The target is a cyclic nucleotide-binding domain-containing protein from Butyrivibrio.

Target sequence: MIMEVKAGSVILNEGEVNMDMYKIVRGSVELYTGYGTDKEAILGILSTGDFFGELGLLAQKPAIYTVIAYNDIVLLRIREDDIENYMKNNPRDAINIMKKMASSMYSLKYSMDMFVDDVVTGKAEVTKKNYQGYFSNQFAKYNVRGEPAGTKYDIKLK

Starting minibinder sequence: SKNSLKAIIDNALAALHSAGFIDDKEYEELKKELYERFGGEKTRKRMKKFLEISFDAVKDSGEVDKKELKEFKKELMSEVQ

This is the structural model for those sequences.
């Protein structure tokens, strides 16, 4: 389903149960943690061709960030029960989503190492808030800083 | 494998716990949260199913070199075990 969304609109709220995947057909979105609080932090920007919402779908967990339209955008909403058929019919998108998953897993490994190092060196305390910050922020860093797994697996479309 | 999401979580928490940086209660709470989010059996099973469907679609399409796809599949599937 094609969705037109005006700049500044909230597409997903952190903590919201999301069972759909979204493709950005045109425009950009911003990802936030702690949106609207004193701990608000921008996690990154996604643009045309990027997907979001797939991790909440796969894990069946509430959204880990708030997604806000940066400009006027066009989204393709892919419902949970259509995802398998969508992947079968859209192999170029399938490979891009798999590359994103690989990068997310690499970013998680990095986040775990950073968390351990910071706790051991006294830079962080083991609290529920700190743990959540390390793992939410690291997911967004993958989306802003490029795909670390892409350096080893440069899969090209023919 | 050592590089799987579950193994990474287990190793990090065990290191913090055995070194005394987290107590038994903190260990169990962090383990529950990380497993539910990234390393739980249900999550890994769903990820594997999604990846198998997606790799088959890409393989059948001919859009990607088969050798590169096979190597990418091997690496990515090992991550979710």
């Amino acid at each position: 389903m094609i969705m037109e969304v005006k700049a500044g609109s909230v597409i997903l709220n952190e903590g919201e149960v999301n069972m759909d995947m979204y493709k950005i057909v045109r425009g950009s979105v911003e990802l936030y943690t702690g949106y609207g609080t004193d701990k608000e932090a921008i996690l990154g920007i996604l643009s045309t061709g990027d997907f979001f919402g797939e991790l909440g779908l796969l894990a069946q967990k509430p959204a880990i960030y708030t997604v806000i339209a940066y400009n006027d955008i066009v989204l393709l909403r892919i419902r949970e029960d259509d995802i398998e058929n969508y992947m079968k019919n859209n192999p170029r998108d399938a490979i891009n989503i798999m590359k994103k998953m690989a990068s997310s897993m690499y970013s998680l490994k990095y986040s775990m190492d950073m968390f351990v190092d910071d706790v051991v060196t006294g830079k962080a305390e083991v609290t529920k808030k700190n743990y959540q910050g390390y793992f939410s922020n690291q997911f967004a860093k993958y989306n802003v800083r490029g795909e670390p797994a892409g350096t080893k697996y440069d899969i090209k479309l023919k | 494998s050592k590089n799987s999401l579950k193994a990474i979580i287990d190793n990090a928490l065990a290191a913090l716990h055995s070194a005394g940086f987290i107590d038994d209660k903190e260990y169990e709470e962090l383990k529950k949260e990380l497993y539910e989010r990234f390393g739980g059996e249900k999550t890994r099973k769903r990820m594997k199913k999604f990846l198998e469907i997606s790799f088959d679609a890409v393989k059948d399409s001919g859009e990607v070199d088969k050798k590169e796809l096979k190597e990418f599949k091997k690496e990515l599937m090992s991550e979710v075990q």

All structures and binding effects described here are computed estimates that only experiments could confirm.

## Mutant 1: F72->M

In helix 4 of the starting binder, the first baseline, F72 lies against target I95, M98, K99, A102, Y153 and I155. The change to methionine is predicted to be damaging and is not kept. The mutant has no reliably modelled binding position, so its contacts are unknown. A flexible chain may fill this largely nonpolar site less well than a broad ring.

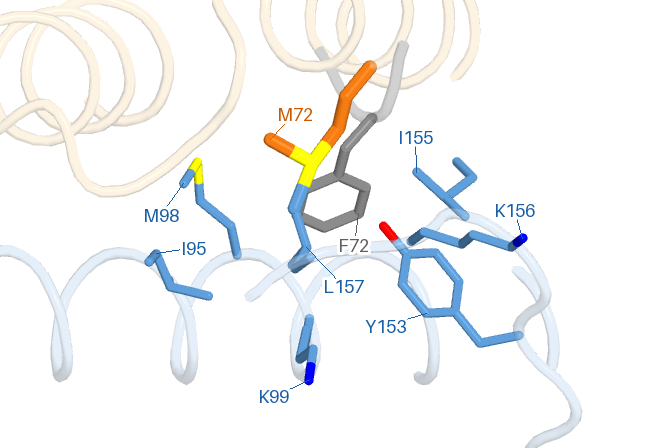
F72->M near target I95, M98, Y153 and I155, with the old side chain in gray, the new one in orange and target residues in blue. Each close-up shows one of several predicted models, with close polar atoms joined by dashes; the description keeps to bonds found in a majority of the models.

## Mutant 2: L34->F

Binder L34, in helix 2, touches target M112 and F135. Phenylalanine is predicted to be tolerated, with no clear gain, so the baseline stays. The ring keeps both partners and also reaches target Y131, suggesting that there is spare room here but that leucine already supplies the useful packing.

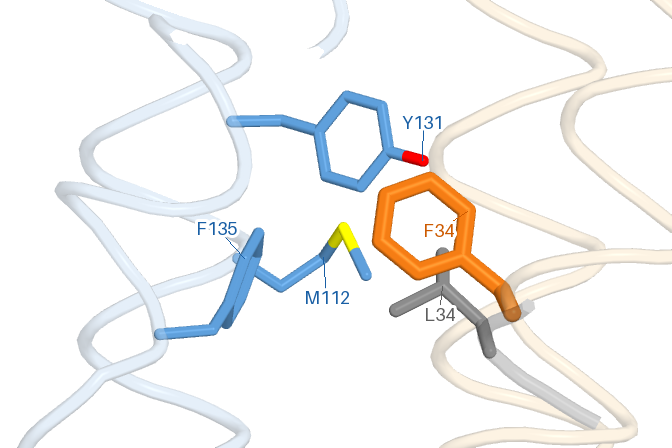
L34->F beside target M112, Y131 and F135.

## Mutant 3: L76->S

L76 in binder helix 4 rests on target M98, A102 and M105. With serine, computed binding goes down sharply, and leucine is retained. The complex cannot be modelled with confidence. A small polar side chain probably leaves this hydrophobic patch uncovered and may also weaken the helix.

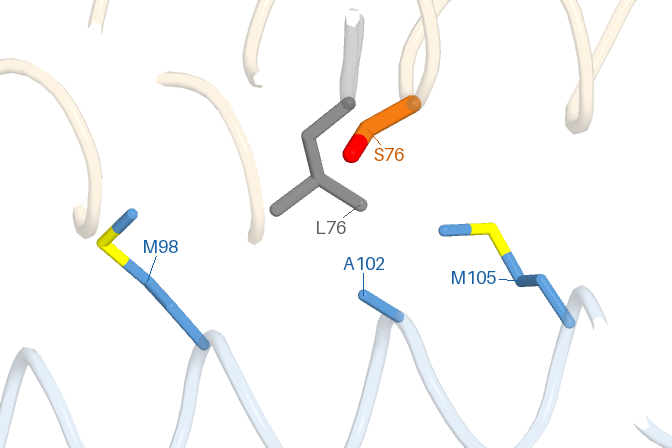
L76->S with target M98, A102 and M105.

## Mutant 4: S54->M

Binder S54, in helix 3, contacts target M98. Methionine leaves computed binding about level and is not adopted. It extends to target M87, A94 and I97 as well as M98, while binder F50 loses M87 and I97. The longer chain may simply take over surface that its neighbor already covers.

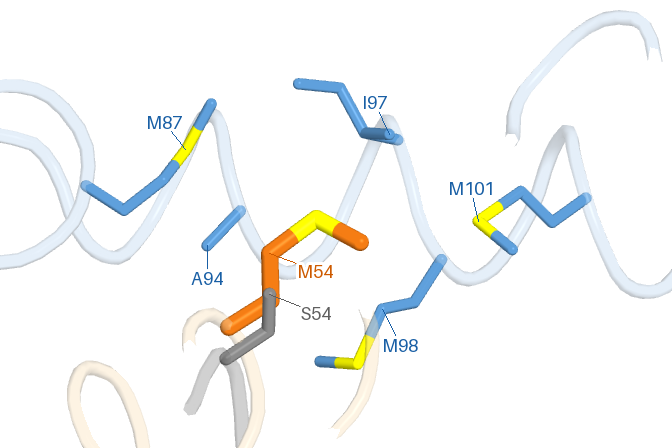
S54->M among target M87, A94, I97 and M98.

## Mutant 5: E63->R

E63, in the binder loop after helix 3, forms a salt bridge with target R92 and a backbone-to-backbone hydrogen bond with target K158. Arginine is expected to hurt severely, and the baseline stands. No dependable bound structure emerges, but the reversal would replace an attraction to R92 with repulsion, a plausible cause.

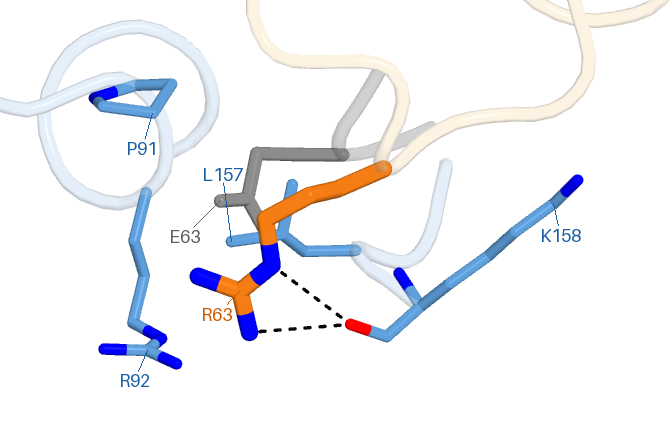
E63->R near target P91, R92 and K158.

## Mutant 6: A12->K

In binder helix 1, A12 touches target M112. Lysine is predicted to be strongly advantageous, and this mutant becomes the baseline. K12 lies along target M112 and V116 and forms a salt bridge with D113. Nearby packing also shifts, with binder L13 gaining target M112 and binder L16 losing target F115 and V119. Lysine probably suits the site because its hydrocarbon stem covers nonpolar surface while its charged tip reaches the acid.

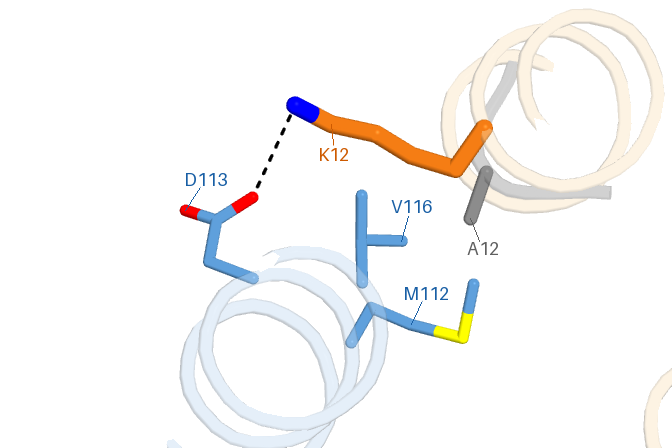
A12->K beside target M112, D113 and V116.

## Mutant 7: L16->I

Binder L16, a turn further along helix 1, now leans on target V116. Isoleucine is expected neither to help nor to hurt, and is not carried forward. It meets the same valine, so the branching of the side chain seems to matter little here.

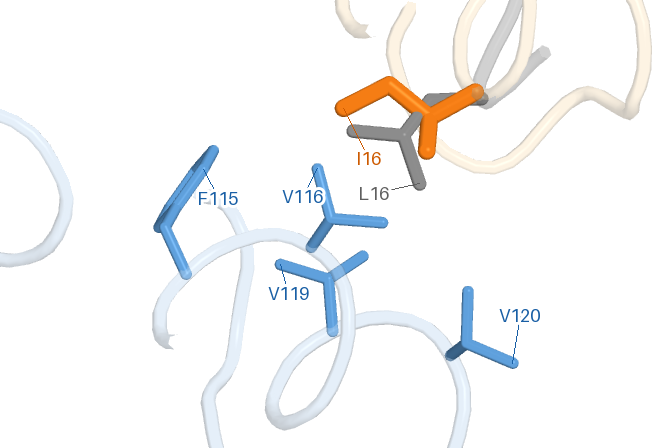
L16->I with target F115, V116, V119 and V120.

## Mutant 8: L5->I + E33->V + L34->Y

Binder L5 in helix 1 contacts target M105 and K109. In helix 2, E33 touches target Y131, and L34 touches target M112 and F135. The combination is predicted to be tolerated, without improving on the baseline, which stays. I5 trades target M105 for L108, V33 adds target F135, and Y34 adds target L108. Position 34 again appears to accept a ring, though opposing effects among the changes could cancel.

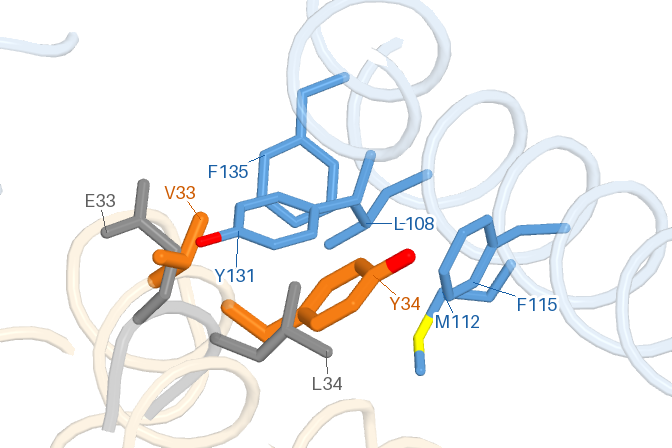
E33->V + L34->Y near target L108, M112, Y131 and F135.

## Mutant 9: F72->L + E75->D + E79->V

These changes all fall in binder helix 4. F72 contacts target M98, K99, A102, Y153 and I155; E75 hydrogen-bonds to target Y153; and E79 touches target M105 and pairs with K109. Computed binding goes down steeply, and the set is dropped. L72 keeps only Y153 and I155, D75 hardly reaches Y153, and V79 cannot form the salt bridge. Lost packing and lost polar bonds may both contribute.

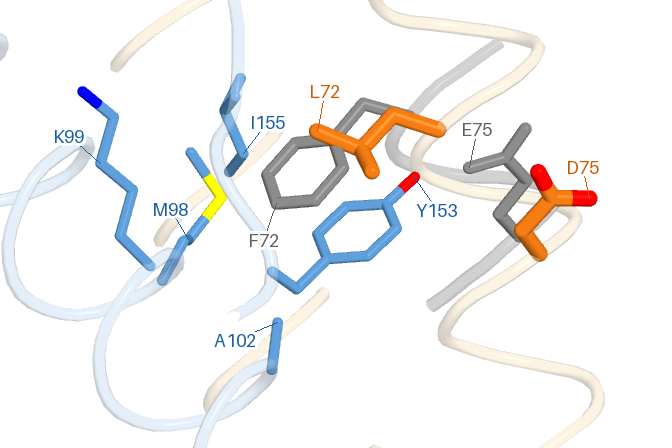
F72->L + E75->D with target M98, A102, Y153 and I155.

## Mutant 10: E36->A + T43->V + S54->N

Binder E36 in helix 2 only grazes target K61, while T43 and S54 in helix 3 touch target A59 and M98, respectively. Together the changes are expected to help, and all join K12 in the new baseline.

A36 remains peripheral, V43 keeps target A59, and N54 reaches target M87 and A94 as well as M98. Binder R37 gives up a hydrogen bond to the backbone of target F135 for one to that of P62, and settles against A59 and K61. The gain could come from this rearrangement, a less polar partner for A59 or the fit of N54, but no change is isolated. Added reach at 54 is unlikely to suffice, since methionine gives that without a predicted benefit.

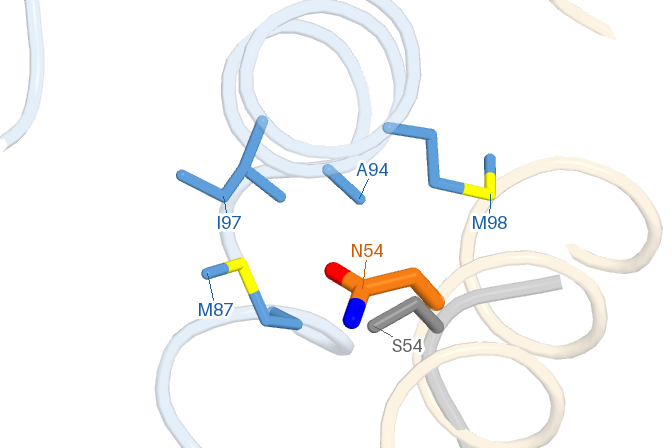
S54->N among target M87, A94, I97 and M98.

## Mutant 11: F38->Y + F50->V + L51->G

F38 in binder helix 2 touches target L108 and Q138. In helix 3, F50 sits among target M21, L58, I83, I97 and M101, and binder L51 also meets M101. The mutant is predicted to be highly damaging and is discarded. Its placement on the target is too uncertain to assign contacts. Shrinking F50 and L51 probably empties a hydrophobic pocket, and glycine may loosen the helix; the role of Y38 is unresolved.

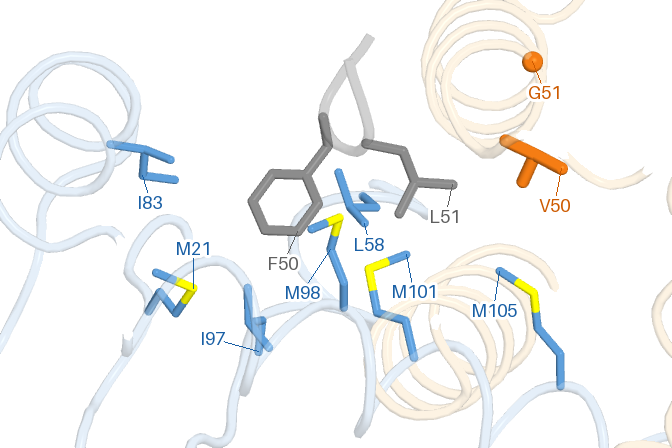
F50->V + L51->G, laid onto the baseline's pose, near target M21, L58, I83, I97 and M101.

## Mutant 12: F72->R

In the current baseline, binder F72 in helix 4 contacts target I95, M98, Y153 and I155. Arginine is expected to hurt, so phenylalanine stays. R72 hydrogen-bonds to the backbone of target K152 and D154 but keeps only I155 of the former partners. The new bonds apparently do not repay the loss of the ring's nonpolar packing, in line with the methionine and leucine mutants.

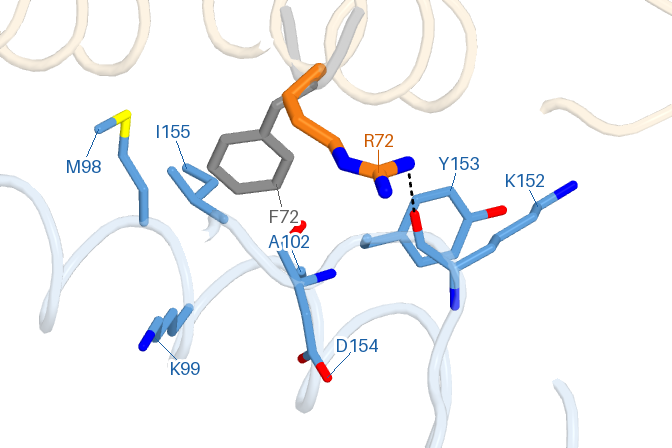
F72->R with target M98, K152, Y153, D154 and I155.

## Mutant 13: F55->I + G62->A + E79->R

Binder F55 in helix 3 touches target M98, the backbone of loop residue G62 hydrogen-bonds to target K158, and E79 in helix 4 meets target M105 and pairs with K109. Computed binding goes down, leaving the baseline in place. I55 and R79 keep their methionine contacts, but the loop hydrogen bond and the salt bridge disappear. A positive charge near K109 may be unfavorable, and alanine may restrict a loop shape that glycine allows.

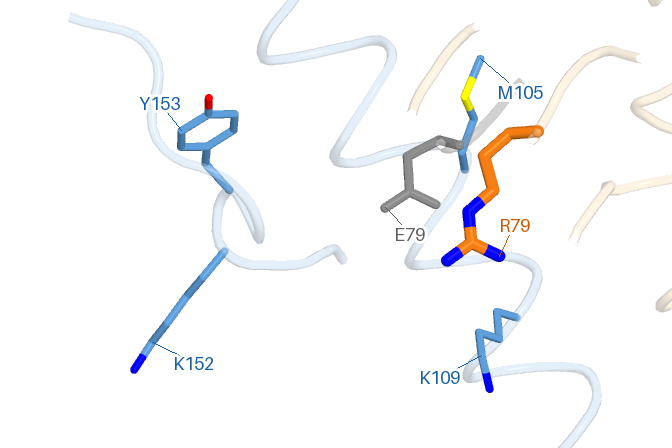
E79->R near target M105, K109, K152 and Y153.

## Mutant 14: L5->Y + M47->V + E63->Y

Binder L5 in helix 1 lies against target M105 and L108, M47 in helix 3 touches target L58, and loop residue E63 engages target R92 and K158. This set is predicted to be very damaging and is not kept. Y5 retains L108 and hydrogen-bonds to the M105 backbone, while V47 makes only glancing contact. Y63 holds the K158 backbone bond and rests on target P91 and R92, but without the salt bridge. That loss is a likely contributor, consistent with E63->R, though the other changes may share the cost.

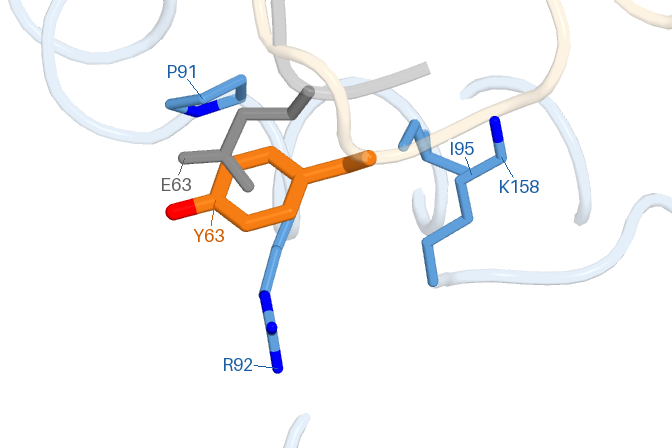
E63->Y beside target P91, R92, I95 and K158.

## Mutant 15: I8->W + R46->Y + M47->W

I8 in binder helix 1 contacts target K109 and M112. In helix 3, R46 touches target L58 and Q60 and hydrogen-bonds to the L58 backbone, and binder M47 also meets L58. The changes are expected to hurt greatly, and none is retained. W8 keeps the same partners, Y46 holds only Q60, and W47 spreads over target L55, L58, M101 and M105. The missing hydrogen bond or crowding by the bulky rings may outweigh this wider coverage.

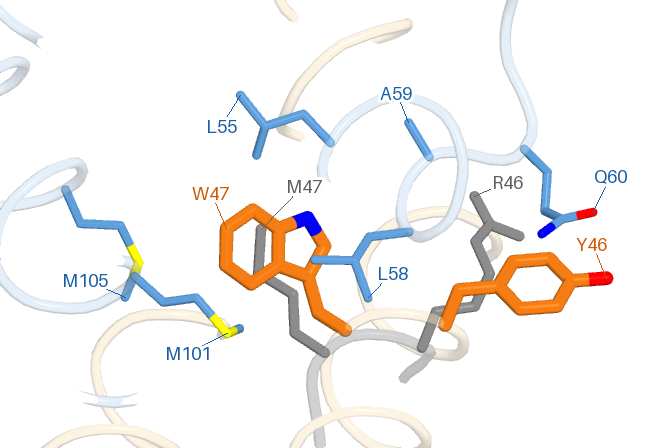
R46->Y + M47->W with target L55, L58, Q60, M101 and M105.

## Mutant 16: I53->R

Binder I53, in helix 3, lies against target E84. With arginine, computed binding goes down markedly, and isoleucine stays. Despite their opposite charges, R53 only brushes E84 and forms no salt bridge. Further away, binder I8 loses target M112, and binder R37 loses target A59 and K61. The binder may be seated differently, but the local contacts do not explain so large an effect.

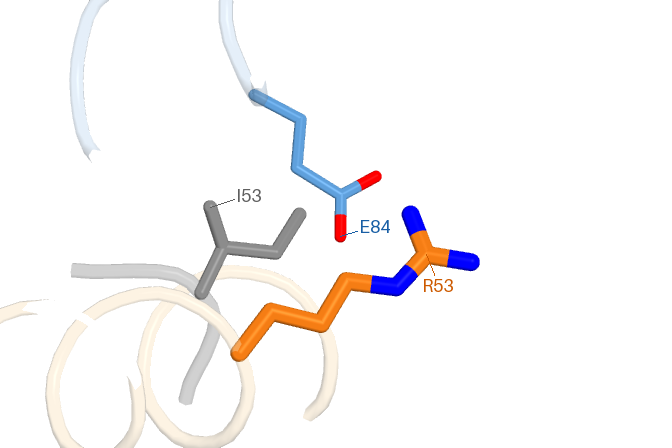
I53->R next to target E84.

## Mutant 17: F38->S + R46->A + E79->D

Binder F38 in helix 2 contacts target L108 and Q138, R46 in helix 3 engages target L58 and Q60, and E79 in helix 4 meets target M105 and K109. The combination is predicted to be severely damaging and is set aside. S38 has no consistent partner, and A46 touches target L58 and A59 without arginine's hydrogen bond. D79 leaves M105 but keeps the K109 salt bridge and hydrogen-bonds to target Y153. The truncations at 38 and 46 seem the likelier causes, although neither is tested alone.

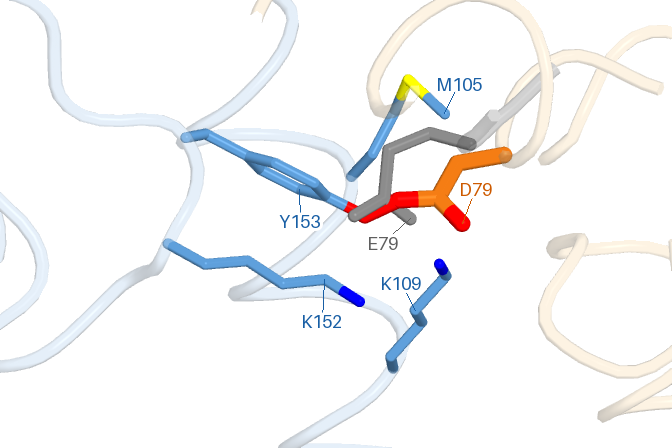
E79->D near target M105, K109, K152 and Y153.

## Final design

The best design is mutant 10, which carries A12->K + E36->A + T43->V + S54->N. Its predicted binding is far better than that of the starting binder, and its interface is modelled with confidence.

Final sequence: SKNSLKAIIDNKLAALHSAGFIDDKEYEELKKELYARFGGEKVRKRMKKFLEINFDAVKDSGEVDKKELKEFKKELMSEVQ

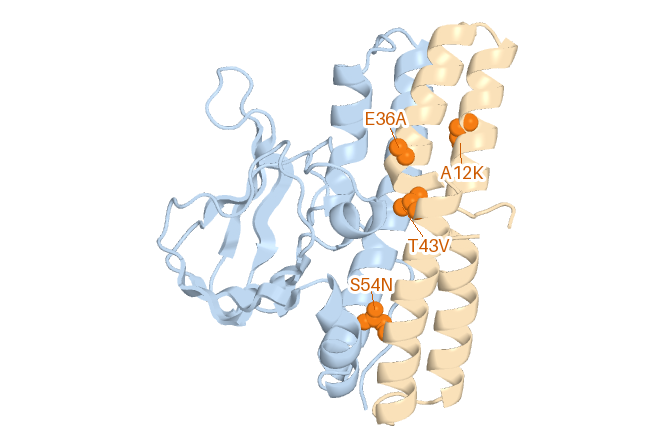
The whole final complex, with the target in pale blue, the binder in pale orange and the side chains that differ from the start as orange spheres.

## What the predictions favor

The predictions favor a binder that covers the target's methionine-rich helical surface with sizeable hydrophobic side chains. The clearest cases are phenylalanine at binder position 72, against target I95, M98, Y153 and I155, and leucine at 76, against target A102 and M105. Isoleucine is also much preferred to arginine at 53. Binder F38, F50 and L51, and the hydrogen bond from R46 to the target backbone, appear important too, though that evidence comes from combined changes.

Around this surface, matched charges are favored: lysine at binder position 12 for target D113, glutamate at 63 for target R92 and, less certainly, an acid at 79 for target K109. Binder A36, V43 and N54 are favored as a group. Positions 16 and 34 are more permissive, accepting isoleucine and aromatic rings, respectively.

The predictions argue against shrinking the main hydrophobic side chains or making them polar, removing or reversing paired charges, and adding several bulky rings at once. Neither wider contact nor a nearby opposite charge is enough in itself to raise computed binding.